# Reshaping a nanobody interface with a hemerythrin-like protein

The target is a hemerythrin-like domain-containing protein from Candidatus Accumulibacter.

Target sequence: MPFECLGPALEPHFRSEESGLLPAMLAGEEALVARTLREHAELRALVGRLPDADATTLLSFADLLSAHVRFEERELFAAAQLRLDQQD

Starting nanobody, numbered sequentially along the chain: QVQLQESGGGLVQAGGSLRLSCAASGTKFIILVMGWYRQAPGKEREFVAAILQDGLTYYADSVKGRFTISRDNAKNTVYLQMNSLKPEDTAVYYCAVLDLSGDYNPAYTYWGQGTQVTVSS

A model of the two together, with the target as the first chain:
Amino acid sequence: MPFECLGPALEPHFRSEESGLLPAMLAGEEALVARTLREHAELRALVGRLPDADATTLLSFADLLSAHVRFEERELFAAAQLRLDQQD
Amino acid sequence: QVQLQESGGGLVQAGGSLRLSCAASGTKFIILVMGWYRQAPGKEREFVAAILQDGLTYYADSVKGRFTISRDNAKNTVYLQMNSLKPEDTAVYYCAVLDLSGDYNPAYTYWGQGTQVTVSS
């Protein structure tokens, strides 16, 4: 698979969070929202470089993506669930 | 500290247009998100639109196709062009800015004082 296809595979996930979850968390969870947005921006930038990427860039992308998934599962979604449980 | 100056609200008839502005000023700010929320009497504050640092935009379903968010990064100003206004758009509109300041603390969301938009039928 050409590496330029990874952006289209990840972008729906980024947009779903950025359009729904993060706006709901902007008041009160600023650190989580900021981290999510910064990591999305870094991942988008790395995806743009993958077609010509050397091994160092490929490893940086894999490491950041893995860390981002863990952050989402362990911190972001946990905080989001607490906020949803408090909504009517 | 970031200070927000909102303008552009007012009274308009249904079908009309308004343009809101929000200028961010202060020192040492890195703006990740600029956006608009609104609160009608007796309701919860709701998301309207946001523009990210890289220019990506998002809208609530209720305003898609009618409202357009934009920003001028040189002026740290966000705009909301509101077309085809409906009475249900009546609310106080709040500018929101998510700032990442490197000197003092993690990210903070700053809120404007609000500007009233009233859409009469």

The structures and the effect of each replacement are inferred from computational predictions, not measured.

## CDR3 and CDR2 against the target helices

The first variant carries L98→V in the binder's CDR3, and it ranks far worse than the starting design. The leucine rests against target L26, E30, V33 and A34, a mostly nonpolar patch, whereas the valine variant has no reliably predicted placement. Valine is one carbon shorter and may leave this patch underfilled in the starting design.

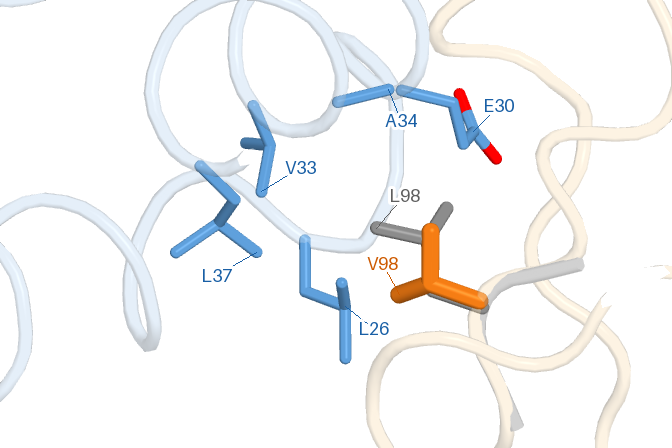
L98→V overlaid on the earlier pose, with the old side chain in gray, the new one in orange and target L26, E30, V33, A34 and L37 in blue. Each close-up shows one of several predicted models, with close polar atoms joined by dashes; the text follows the consensus of the predictions, so the two can differ.

L52→G, in CDR2, is predicted to be strongly deleterious. Binder L52 lies against target E18 and L37, and with glycine the complex becomes uncertain. Glycine has no side chain to cover that surface and also loosens the backbone, either of which could explain the loss.

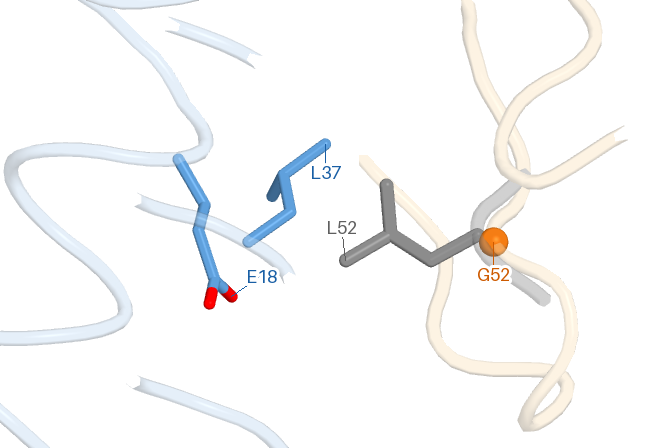
L52→G on the earlier pose, beside target E18 and L37.

Combining L52→I and L56→W in CDR2 with Y108→L in CDR3 gives a variant that ranks much worse. Of the original binder residues, only L52 makes substantial contact: L56 grazes target E11, R15, E18 and R44, and Y108 just reaches target E30. No dependable complex emerges, and the effects of altered branching, added bulk and a lost ring cannot be separated.

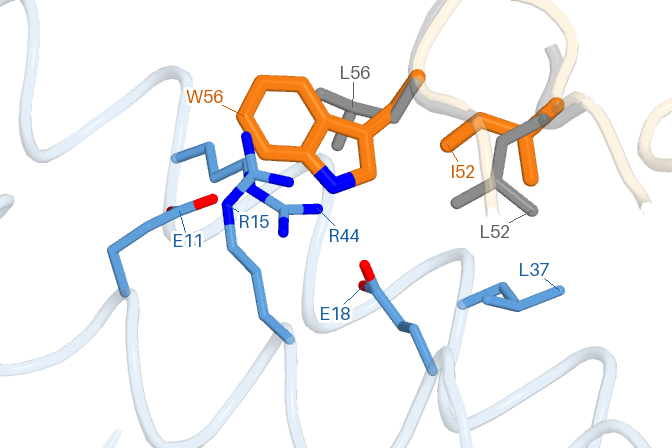
L56→W and L52→I on the earlier pose, with target E11, R15, E18, L37 and R44.

With T109→F in CDR3, the design ranks far worse. The threonine touches target L26 and E30 and forms a hydrogen bond to the backbone of that leucine. A phenyl ring cannot make this bond and needs much more room, which may be why the binder loses its defined position.

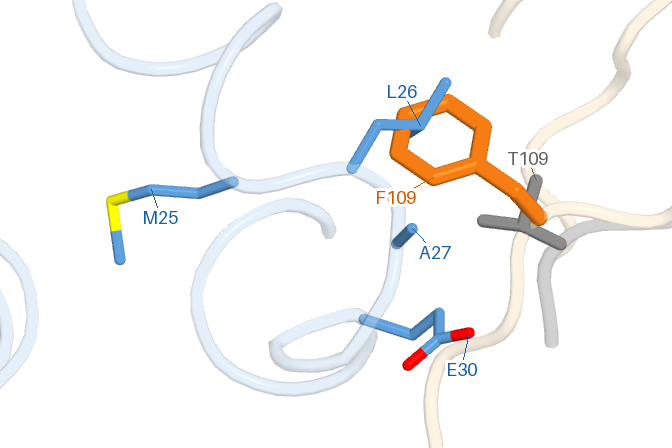
T109→F on the earlier pose, near target M25, L26, A27 and E30.

The next variant joins L52→I, L98→Y and T109→Y, and is predicted to be highly deleterious. Its arrangement on the target is unresolved. Binder positions 98 and 109 both face target L26 and E30, so two tyrosines could crowd the same surface, though no single replacement can be blamed. The starting sequence remains the working design.

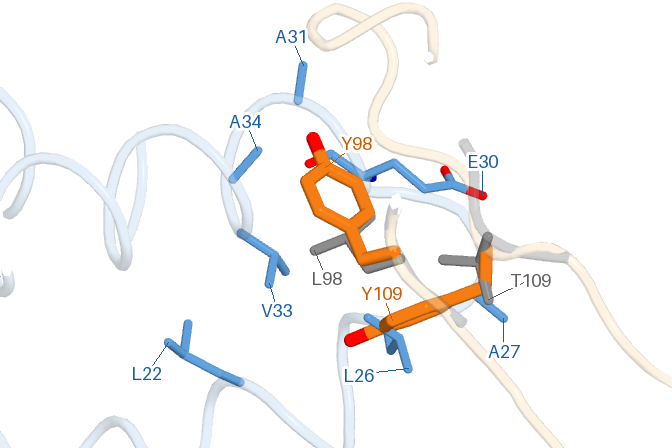
L98→Y and T109→Y on the earlier pose, with target L22, L26, A27, E30, A31, V33 and A34.

## CDR1 beside target L26 and L37

V33→Y, in the binder's CDR1, ranks better and becomes the working design. The valine only brushes target L37, while the tyrosine settles against both L26 and L37 of the target. Its longer, flatter side chain appears to span a gap, offering the two leucines a broad surface for hydrophobic packing.

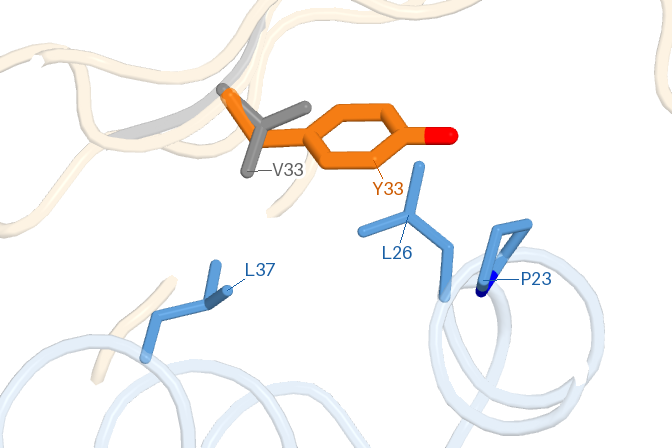
V33→Y in the binder, with target P23, L26 and L37.

A variant with L32→P and Y33→S in CDR1 and L56→F in CDR2 ranks far worse. In the working design, binder L32 meets target A34 and R38, Y33 covers the two target leucines, and L56 skims target E18 and R44. The variant cannot be placed with confidence. Serine gives up the ring's reach and proline constrains the loop backbone, both plausible costs, but the phenylalanine may also contribute.

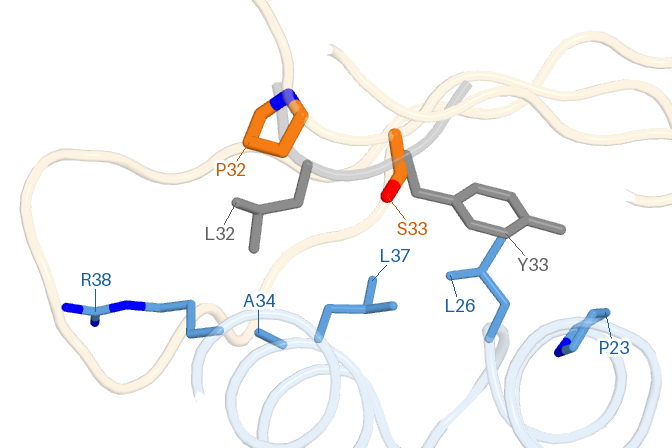
Y33→S and L32→P on the earlier pose, with target P23, L26, A34, L37 and R38.

## The start of CDR3

On its own, L98→Y is predicted to be strongly deleterious. The leucine still sits among target L26, E30, V33 and A34, and tyrosine yields no trustworthy complex. The ring that suits binder position 33 is probably too large here, where leucine already fills the space.

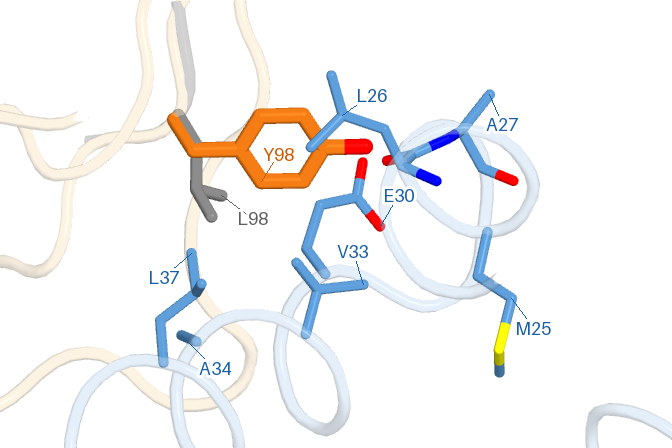
L98→Y on the earlier pose, with target M25, L26, A27, E30, V33, A34 and L37.

L98→V, now made with binder Y33 present, ranks worse than the working design. This time the complex is defined: valine keeps target A34 and gains L37, but lets go of L26, E30 and V33. Elsewhere, binder A107 reaches target A34, and binder W111 touches target A27 and hydrogen-bonds to E30. Binder L32, L52 and Y58 lose their contacts with target A34, L37 and R15, respectively. The penalty is smaller than in the starting design, suggesting that Y33 partly makes up for the shorter side chain.

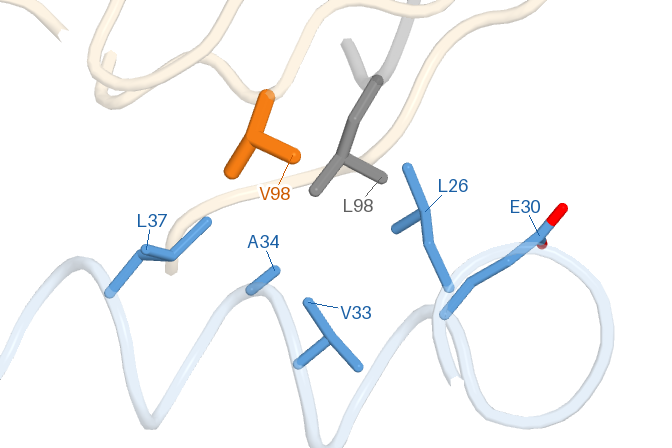
L98→V with target L26, E30, V33, A34 and L37.

The nearby replacement A96→K ranks much worse. The alanine lies at the edge of contact with target L26, and with lysine the binder has no clear position. A long, charged side chain is probably hard to accommodate so close to a nonpolar part of the interface.

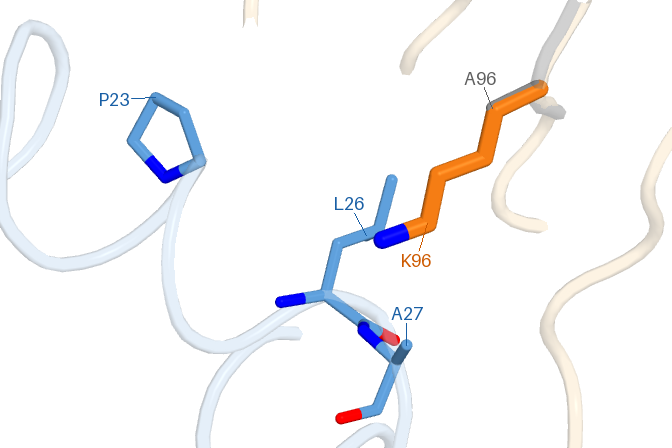
A96→K on the earlier pose, near target P23, L26 and A27.

## CDR2 and CDR3 around the target's charged residues

Together, L56→H in CDR2 and L98→V and L100→F in CDR3 are predicted to be beneficial, and all three enter the working design. Where L56 hardly met the target, H56 lies against target R15 and hydrogen-bonds to it. Binder V98 again contacts target A34 and L37. Binder F100 keeps the leucine's contact with target R38, and an aromatic face is generally a good partner for arginine's flat, positive group.

The surroundings shift too. Binder D54 gains a salt bridge with target R15, binder R45 reaches target A27, and binder L32 moves from target A34 to L37. Binder L52 and Y58 again lose target L37 and R15, respectively. Since L98→V alone is deleterious in the same background, the gain presumably depends on H56, F100 or both, but no variant separates them.

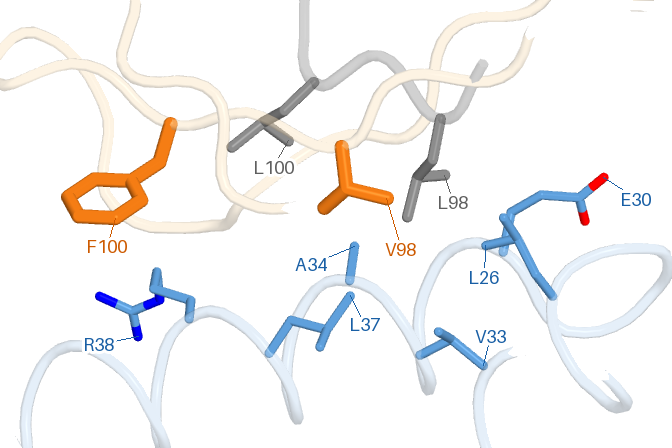
L98→V and L100→F with target L26, E30, V33, A34, L37 and R38.

Three CDR2 replacements, L52→R, H56→N and Y58→K, give a variant that ranks far worse. Beforehand, binder L52 touches target E18, H56 engages target R15, and Y58 covers target E18 and S19. Afterwards no reliable arrangement is predicted. Positive side chains might seem a match for target E18, but its neighbor R15 could repel them, and two rings are lost at the same time.

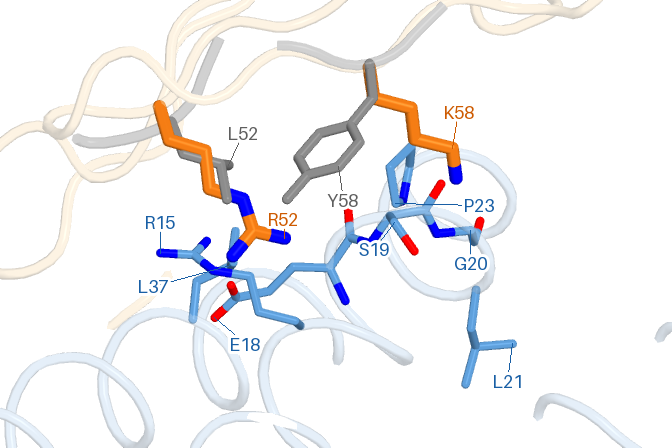
L52→R and Y58→K on the earlier pose, with target R15, E18, S19, G20, L21, P23 and L37.

In CDR3, T109→D is predicted to be highly deleterious. The threonine still rests on target L26 and E30, with its hydrogen bond now going to the backbone of E30. Aspartate leaves the complex uncertain, possibly because it puts a negative charge beside a glutamate and a leucine. Taken with the phenylalanine result, this suggests a site for a small, uncharged side chain.

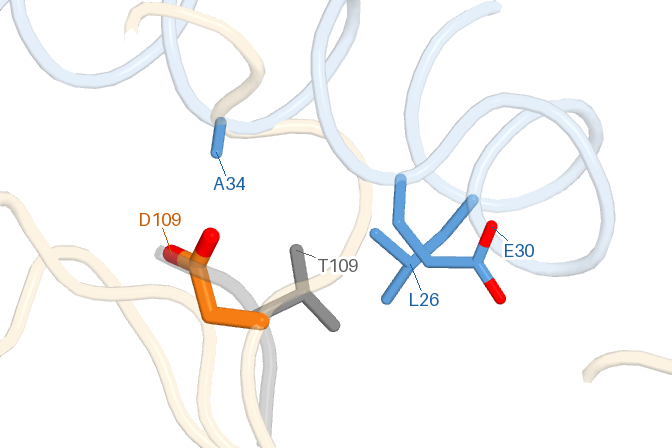
T109→D on the earlier pose, with target L26, E30 and A34.

One residue earlier in the loop, Y108→W ranks far worse. The tyrosine only grazes target A34, and the tryptophan makes no consistent contact with the target. So small a change in contacts does not explain so large a drop.

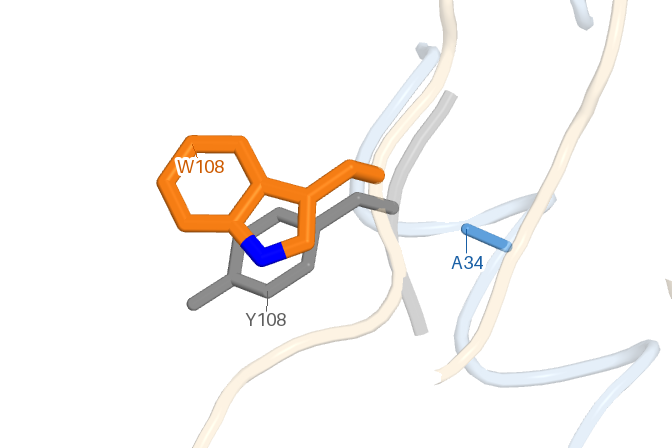
Y108→W with target A34.

Back in CDR2, L52→E is predicted to be neutral, and the working design keeps its leucine. Like leucine, glutamate lies against target E18. It adds a salt bridge with target R15 but also brings its negative charge close to that of E18, so attraction and repulsion may roughly cancel. A new salt bridge has to be judged together with the other charges around it.

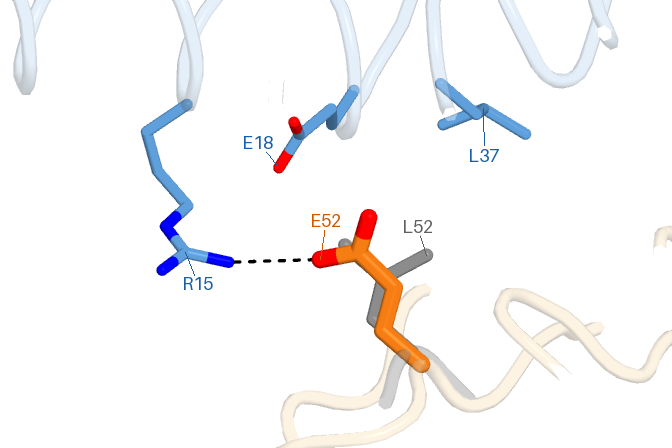
L52→E with target R15, E18 and L37.

The CDR3 replacement D99→A ranks better and is carried forward. Neither aspartate nor alanine keeps a steady hold on the target, so the contacts at this position do not account for the gain. An effect on the shape or charge of the loop is possible but unproven.

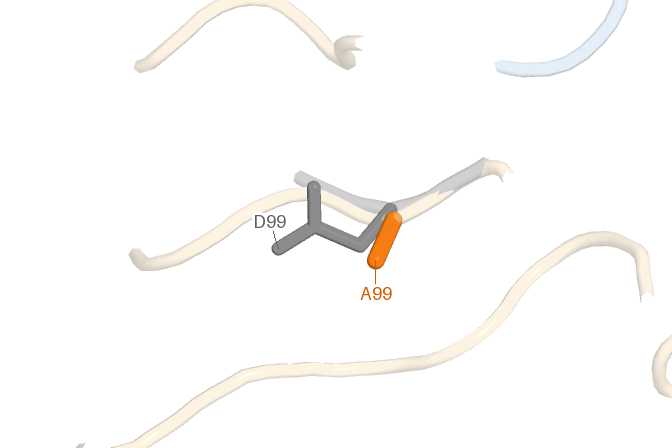
D99→A, with no target residue close enough to be drawn.

## The interface as a whole

The best design carries V33→Y, L56→H, L98→V, D99→A and L100→F. It ranks far better than the starting nanobody, and its interface is predicted with confidence.

Final sequence: QVQLQESGGGLVQAGGSLRLSCAASGTKFIILYMGWYRQAPGKEREFVAAILQDGHTYYADSVKGRFTISRDNAKNTVYLQMNSLKPEDTAVYYCAVVAFSGDYNPAYTYWGQGTQVTVSS

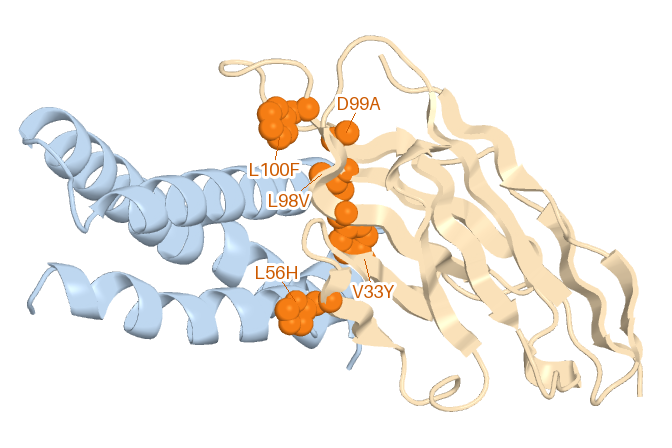
The whole final complex, with the target in pale blue, the binder in pale orange and the side chains that differ from the start as orange spheres.

The predictions favor a binder that covers target P23, L26, A34 and L37 with nonpolar surfaces of the right size. Binder position 33 benefits from a tyrosine that reaches target P23, L26 and L37, alongside binder L32 and the framework residues Y37 and F47. Position 98 suits an aliphatic side chain: leucine is preferred in direct comparisons, and valine is carried forward only together with H56 and F100. Beside target L26 and E30, the small, neutral T109 and the framework residue W111 both combine packing with a hydrogen bond.

Around the charged residues, the favored design meets target R15 with an acid at binder position 54 and a hydrogen-bonding histidine at 56. Binder L52 and Y58 cover target E18, with glutamate tolerated at 52. Target R38 is met by the ring of binder F100, by L32 and A107, and by backbone hydrogen bonds involving binder D103 and N105.

The predictions argue against glycine at binder position 52, lysine at 96, tyrosine at 98, and phenylalanine or aspartate at 109. Adding positive charges to CDR2 also looks unfavorable, though that evidence comes from a combined variant. Even CDR3 positions with little target contact matter, as alanine is favored over aspartate at 99 and tyrosine over tryptophan at 108.